Edits to a nanobody against an Acidobacteriota HTH protein

The target is a DNA binding HTH domain-containing protein from Acidobacteriota.

Target sequence: MPEADVNLDSQLQQVIEELLAHGISLDLAKKEFEKKYIVGAVKRSSGNLGRAASSLGIHRNTLRNKVGLLNIRLPRDQYRFAVSPDIAKRK

Starting nanobody, numbered sequentially along the chain: QWQLVESGGGLVQAGGSLRLSCTASGFTVSKYNMGWYRQTAGNEREWVAFITSIGFIFYADSVKGRFTISRDNAKNTVYLQMNSLKPEDTAVYYCAATAVLPGFSSWGQGTPVTVSS

Predicted structure:
Amino acid sequence: MPEADVNLDSQLQQVIEELLAHGISLDLAKKEFEKKYIVGAVKRSSGNLGRAASSLGIHRNTLRNKVGLLNIRLPRDQYRFAVSPDIAKRK
Amino acid sequence: QWQLVESGGGLVQAGGSLRLSCTASGFTVSKYNMGWYRQTAGNEREWVAFITSIGFIFYADSVKGRFTISRDNAKNTVYLQMNSLKPEDTAVYYCAATAVLPGFSSWGQGTPVTVSS
């Protein structure tokens, strides 16, 4: 059983072995890692998606697409996004 | 010394919901990969959902969108919220720490779930 060695490399390797044992595809594993990374960046940016995108080195539209595609659910009370009042559906 | 105790199973109508609980003693659930598995008579035990020690969550295709795994570290407990239950979900459900899956008795006795049509 695991010895209490909790360094990041050892922990990640154990997680990887578990994913492989369950037949998790590489694509699915990459999506879950990316999801966690994005959530972390948004949290560090106090829910500001524009600042999170900048810290991730991607455009805010790219981040918005990834949030949708990865089905990321952000806390609503921390989901503050400086959006234009211009809502296309109102034309 | 290591024990996992499942609870929350029962009889429920199709379309209904159940919440299974798995409480650990002797170890801390957040340090291990934890999972829910199920078995029907005459079949192999199949994984249903699991949460890794670093918080990655995966579901079998057959339950995706209907079941939710979660972890409450304060109670040292892993949950499986089962919604929109179908008769095909009828099985004995087991909780396991996945690091001990290979053949050791890190599983509980299981909690039976029966979904009637």

Every structure and outcome here reflects a computed view of the interface, not a laboratory measurement.

1. S53L/P102R. The binder's Ser53 in CDR2 hydrogen-bonds to target Gln11, while Pro102 in CDR3 has no lasting contact. Predicted affinity increases, and this candidate becomes the running best. Leu53 rests against target Gln11, Gln14 and Val15. Arg102 meets target Pro2, hydrogen-bonds to the Glu3 backbone and forms a salt bridge with Asp5. Better coverage of the helix, a hold on the acidic N-terminal loop, or both could explain the gain.

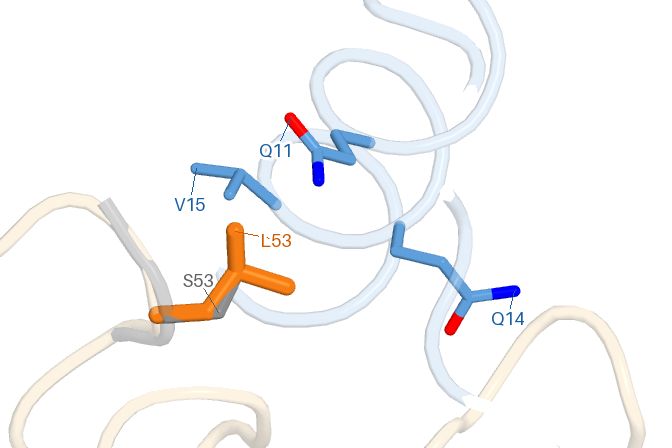
S53L beside target Gln11, Gln14 and Val15, with the old side chain gray, the new one orange and target residues blue. Only one of the repeated predictions is pictured each time, with dashes for its possible hydrogen bonds; the text follows the consensus of the predictions, so the two can differ.

2. K31W/S106Y. Lys31 in CDR1 touches target Ala4, and Ser106 in CDR3 grazes target Met1. Predicted affinity holds about level, so neither edit is kept. Trp31 adds contact with target Glu3, but binder Arg102 loses its bond there and Tyr106 finds no steady partner, possibly an even trade.

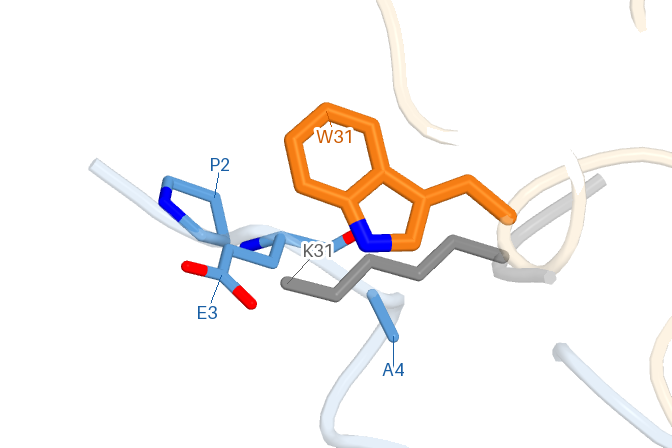
K31W near target Pro2, Glu3 and Ala4.

3. F50M/F56Y. In CDR2, Phe50 lies against target Glu18, Leu19, His22 and Ile24, and Phe56 against target Glu32, Phe33 and Lys36. Predicted affinity decreases sharply. The complex cannot be modelled with confidence, so there are no new contacts to interpret. Losing one ring or adding a hydroxyl to the other may spoil close packing.

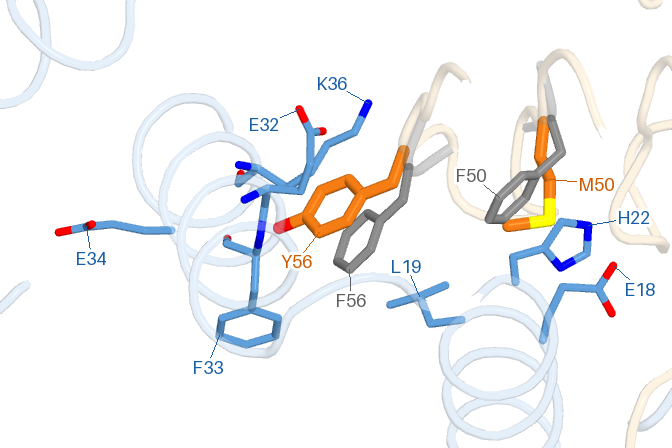
F50M/F56Y laid onto the earlier pose, near target Leu19, His22, Phe33 and Lys36.

4. N33M/F58N. Asn33 in CDR1 hydrogen-bonds to target Glu18, and Phe58 in CDR2 covers target Leu19, Ile24, Leu28 and Glu32. The result is a large decrease in predicted affinity, with no reliable placement. A small polar amide probably suits that mostly hydrophobic patch poorly, although N33M may contribute.

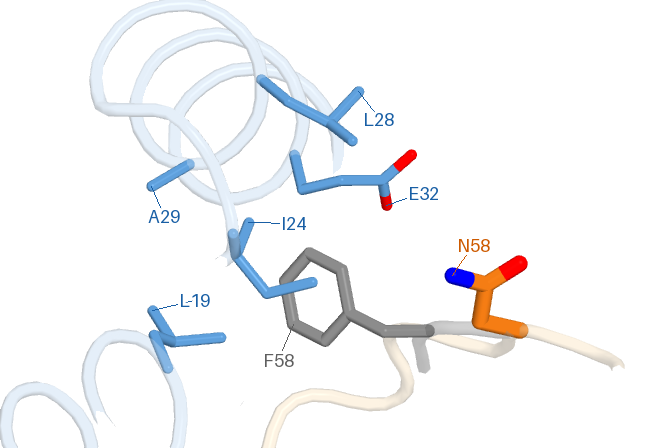
F58N with target Leu19, Ile24, Leu28 and Glu32.

5. F56R/F58Y. Binder Phe56 contacts target Glu32, Phe33 and Lys36, while Phe58 occupies the target patch around Leu19 and Leu28. Predicted affinity decreases steeply, and the binding geometry is uncertain. Arginine would bring positive charge near target Lys36, and tyrosine could bury an unpaired hydroxyl. Either might be responsible.

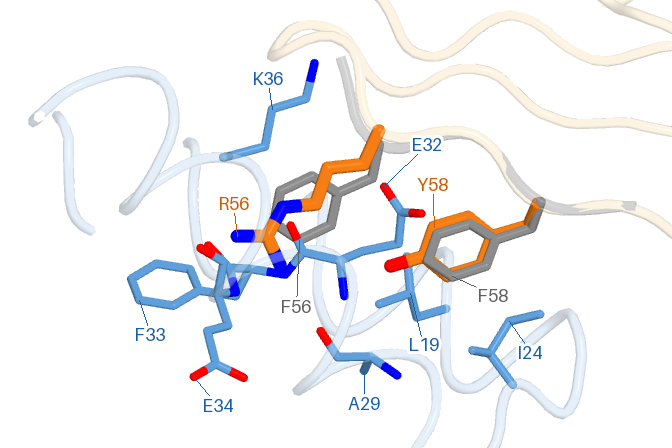
F56R/F58Y laid onto the earlier pose, near target Leu19, Ile24, Glu32 and Lys36.

6. Y32A/L53F. Tyr32 in CDR1 bonds to the target's Pro2 backbone and touches Ala4; binder Leu53 covers target Gln11, Gln14 and Val15. There is little change in predicted affinity, and the running best stands. Ala32 still touches target Pro2, while Phe53 reaches target Ala4, Gln11 and Val15. The new ring may partly replace the one removed.

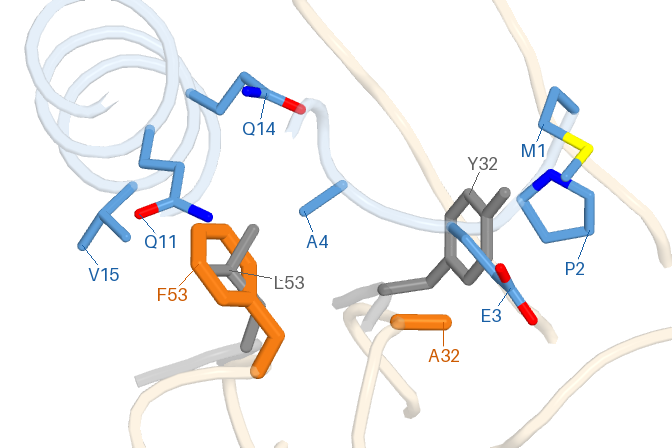
Y32A/L53F among target Pro2, Ala4, Gln11 and Val15.

7. T52I/F56Y. Thr52 in CDR2 sits against target Val15, and Phe56 against target Glu32, Phe33 and Lys36. Predicted affinity decreases greatly, leaving no trustworthy pose. F56Y also appears in candidate 3, which casts suspicion on the hydroxyl, but crowding by Ile52 is possible too.

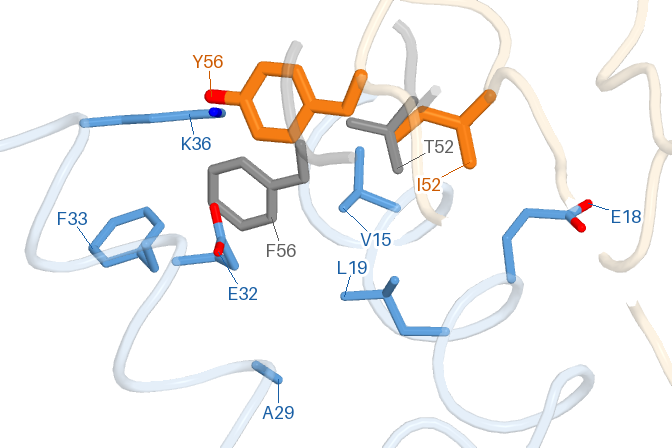
T52I/F56Y with target Val15, Glu32, Phe33 and Lys36.

8. F50H/G55W. Binder Phe50 contacts target Glu18, Leu19, His22 and Ile24, and the backbone of Gly55 in CDR2 bonds to target Lys36. A large decrease in predicted affinity follows, without a dependable model of the complex. Histidine may be too polar here, or tryptophan may distort a turn that needs glycine's flexibility.

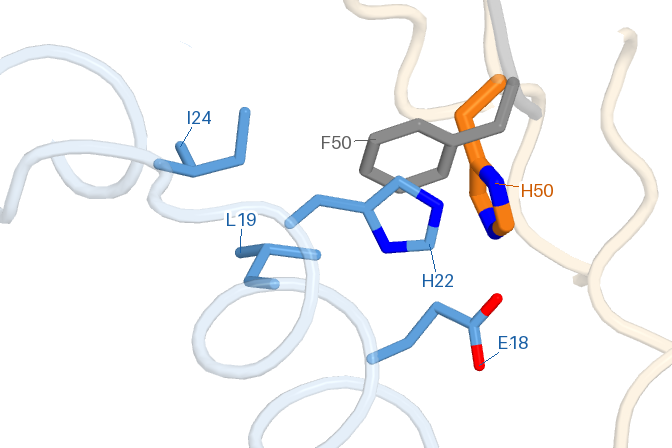
F50H laid onto the earlier pose, beside target Glu18, Leu19, His22 and Ile24.

9. L101K/R102K. In CDR3, Leu101 lies along target Gln13, Gln14 and Glu17, and Arg102 engages target Pro2, Glu3 and Asp5. Predicted affinity is essentially unchanged, and the edits are dropped. Lys101 covers the same residues and hydrogen-bonds to target Gln13, while Lys102 reproduces arginine's contacts, salt bridge included. Lysine's long chain and positive tip apparently serve both roles.

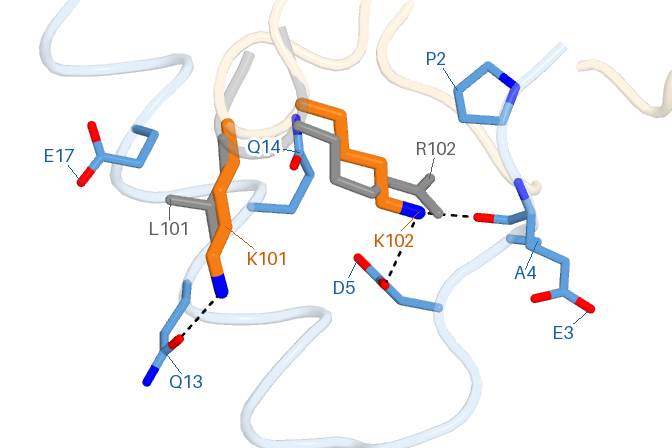
L101K/R102K with target Pro2, Asp5, Gln13 and Glu17.

10. L53K/L101V. Binder Leu53 covers target Gln11, Gln14 and Val15, and Leu101 covers target Gln13, Gln14 and Glu17. Predicted affinity decreases. Lys53 keeps its neighbours and adds a hydrogen bond to target Gln14, but Val101 loses target Gln13 and the backbone bond to Gln14. Binder Val100 also leaves target Glu17. Shorter reach at 101 or a charge beside target Val15 could be the cost.

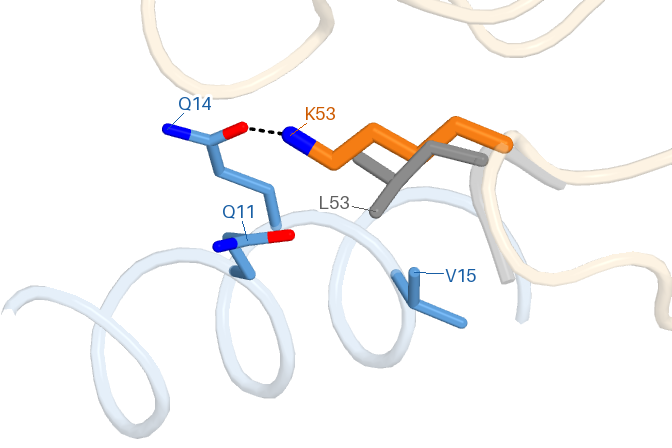
L53K beside target Gln11, Gln14 and Val15.

11. F50Y/A99H. Binder Phe50 sits among target Glu18, Leu19, His22 and Ile24, while Ala99 in CDR3 only brushes target Gln14. Predicted affinity decreases heavily, and no convincing arrangement emerges. Both replacements add bulk and polarity, perhaps more than this part of the interface accommodates.

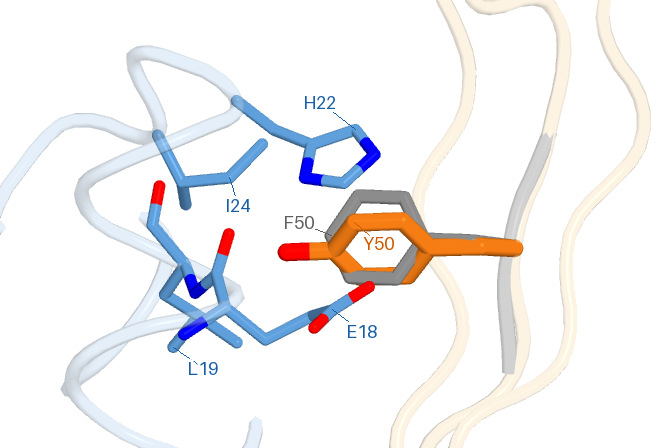
F50Y laid onto the earlier pose, with target Glu18, Leu19, His22 and Ile24.

12. Y32M/N33R. Binder Tyr32 contacts target Pro2 and Ala4, and Asn33 bonds to target Glu18. This pair brings a large decrease in predicted affinity and an unresolved pose. Since candidate 6 tolerates losing Tyr32, Arg33 is the likelier cause: its charge complements glutamate, but it may be too long to fit.

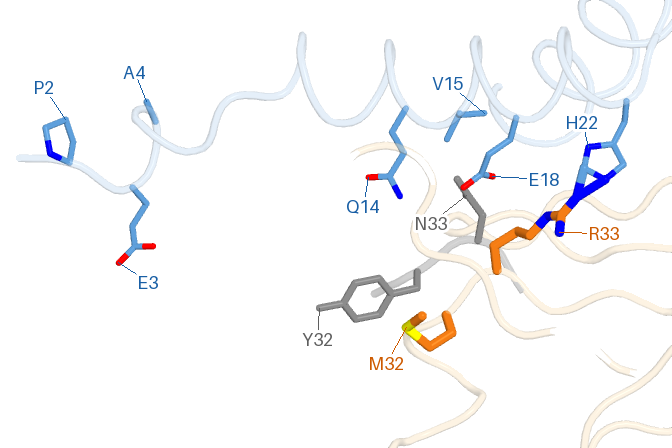
Y32M/N33R near target Pro2, Ala4 and Glu18.

13. N33V/L101S. Binder Asn33 bonds to target Glu18, and Leu101 spans target Gln13, Gln14 and Glu17. Predicted affinity decreases. Val33 touches target Glu18 without the hydrogen bond, Ser101 only skims the helix, and binder Val100 loses target Glu17. Contacts gained elsewhere do not compensate. As in candidate 10, shortening position 101 is a plausible cause.

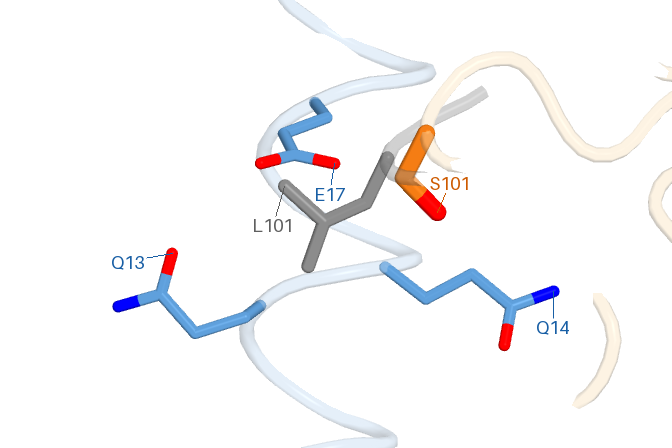
L101S beside target Gln13, Gln14 and Glu17.

14. A99D/F104W. In CDR3, Ala99 grazes target Gln14, and Phe104 rests on target Met1 and Pro2. Predicted affinity increases, so both edits join the running best. Asp99 makes fuller contact with target Gln14 and reaches Pro2, while Trp104 keeps the same partners. Filling space at 99 or offering a broader ring to the target's nonpolar N-terminal side chains may help.

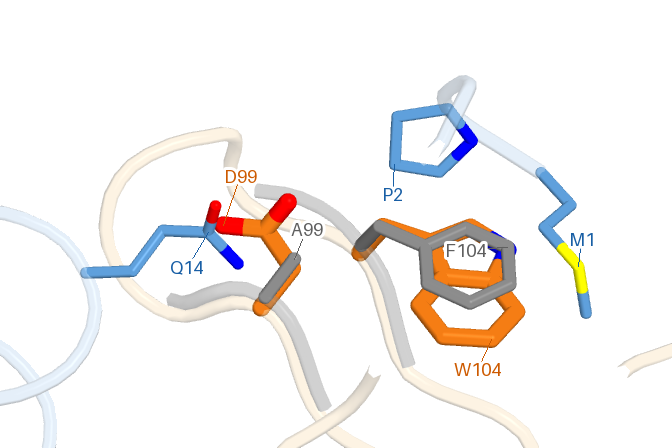
A99D/F104W with target Met1, Pro2 and Gln14.

15. F50S/R102I. Binder Phe50 contacts target Glu18, Leu19, His22 and Ile24, and Arg102 holds target Pro2, Glu3 and Asp5. Predicted affinity decreases sharply. Ser50 scarcely reaches the target, Ile102 has no stable contact, and binder Asn33 loses its bond to target Glu18. Serine probably leaves a cavity where the ring sat, although the lost salt bridge may also matter.

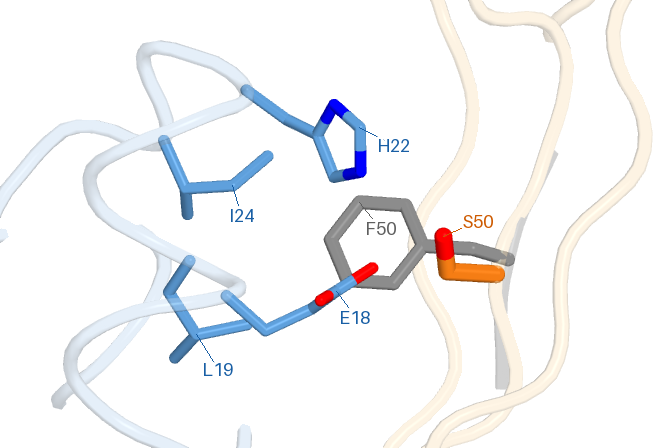
F50S beside target Glu18, Leu19, His22 and Ile24.

16. N33T/I54L. Binder Asn33 hydrogen-bonds to target Glu18, and Ile54 in CDR2 touches target Val15. An increase in predicted affinity makes this the running best. Thr33 retains contact without the bond, Leu54 adds target Gln11, and binder Phe56 now reaches target Val15. Target Glu18 loses touch with binder Phe50 but bonds to the backbone of binder Asp99, despite their nearby negative charges. Improved packing around target Val15 may outweigh the losses.

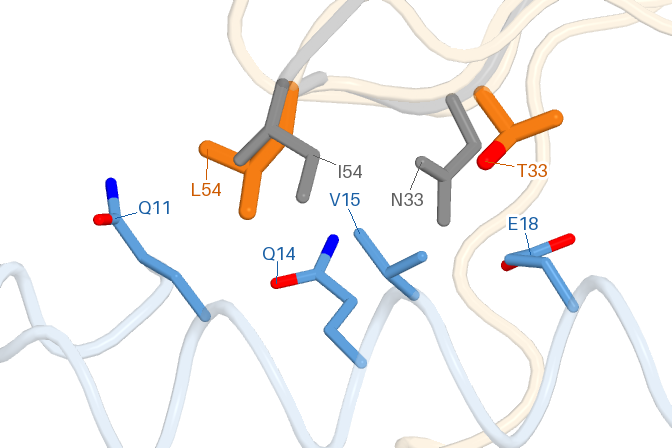
N33T/I54L with target Gln11, Gln14, Val15 and Glu18.

17. F50T/D99T. Binder Phe50 covers target Leu19, His22 and Ile24, while Asp99 touches target Gln14 and bonds through its backbone to Glu18. Predicted affinity decreases greatly, and the binder cannot be placed reliably. Any relief of charge repulsion at 99 is probably overwhelmed by losing the ring at 50.

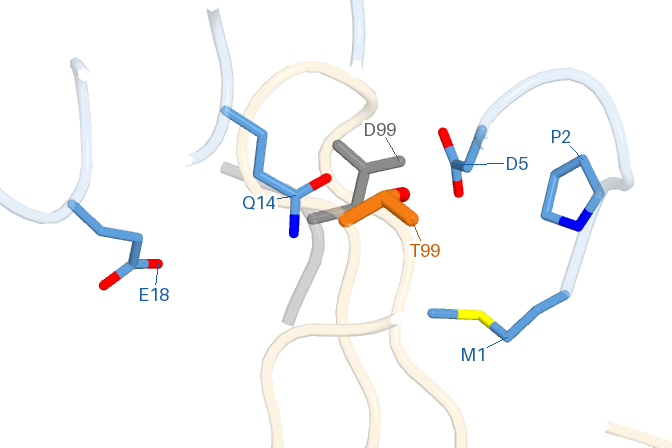
D99T near target Pro2, Gln14 and Glu18.

18. V100N/R102N. Val100 in CDR3 lies against target Glu17, Glu18 and Ala21; Arg102 now touches target Pro2 and bonds to Gln14. Predicted affinity stays about the same, and the running best is retained. Asn102 loses steady contact, but Asn100 adds a hydrogen bond to target Glu18, and binder Asp99 gains one to target Gln14. These bonds may offset the lost contacts.

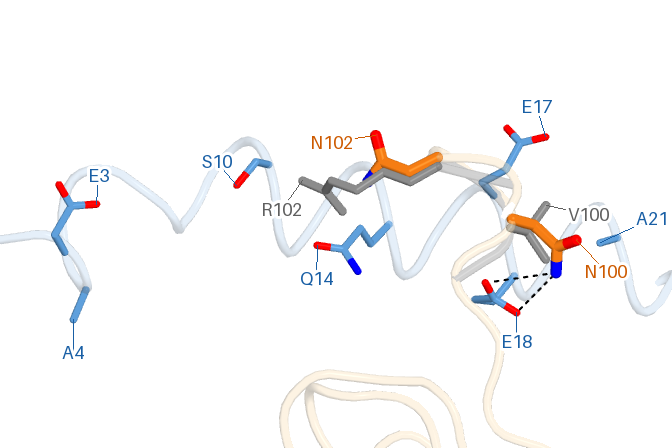
V100N/R102N with target Gln14, Glu17, Glu18 and Ala21.

19. L53W/T98Y. Binder Leu53 covers target Gln11, Gln14 and Val15, and Thr98 in CDR3 hydrogen-bonds to target Glu18. Predicted affinity decreases steeply, with no credible pose. Position 53 accepts a ring in candidate 6, so crowding by Tyr98 seems likelier, though tryptophan may also be too large.

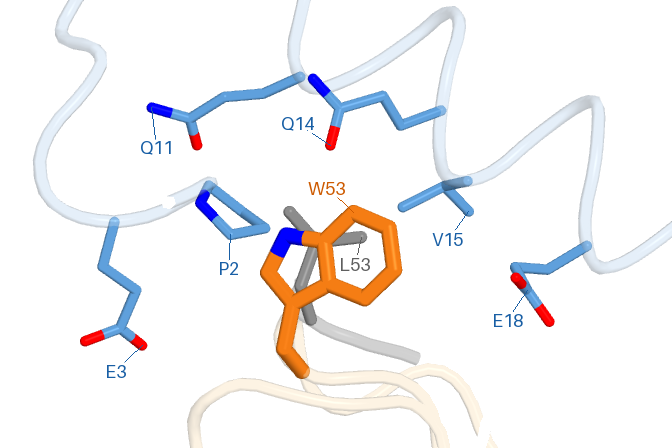
L53W beside target Gln11, Gln14 and Val15.

The overall best is candidate 16, carrying N33T/S53L/I54L/A99D/P102R/F104W. Its predicted affinity is far above that of the start, and its interface is modelled with moderate confidence.

Final sequence: QWQLVESGGGLVQAGGSLRLSCTASGFTVSKYTMGWYRQTAGNEREWVAFITLLGFIFYADSVKGRFTISRDNAKNTVYLQMNSLKPEDTAVYYCAATDVLRGWSSWGQGTPVTVSS

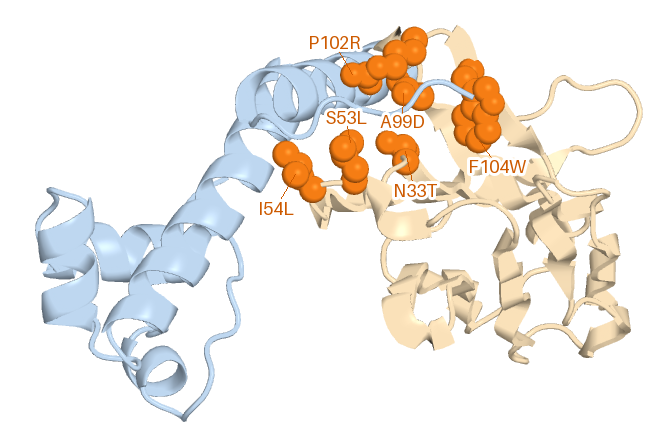
The final complex, with the target pale blue, the binder pale orange and side chains that differ from the start as orange spheres.

The predictions favor a hydrophobic CDR2 face against the target's helices. Binder Phe50 and Phe58 cover the target patch around Leu19 and Ile24, Phe56 sits by target Val15, Phe33 and Lys36, and leucines at 53 and 54 cover target Gln11 and Val15. Framework Tyr37 and Trp47 hold target His22.

Around target Glu18, they favor compact binder residues, such as threonine at 33 and 98. Position 101 appears to need the reach of leucine or lysine, and Asp99 with Trp104 suits the surface formed by target Gln14, Met1 and Pro2. A positive charge at 102 can pair with target Asp5, but looks replaceable.

The predictions argue against shortening 101, adding bulk at 33, 55 or 98, and replacing the three CDR2 phenylalanines, even with tyrosine. Every candidate that alters one of those rings shows a large decrease in predicted affinity, although the edits come in pairs, so each single-position preference remains an inference.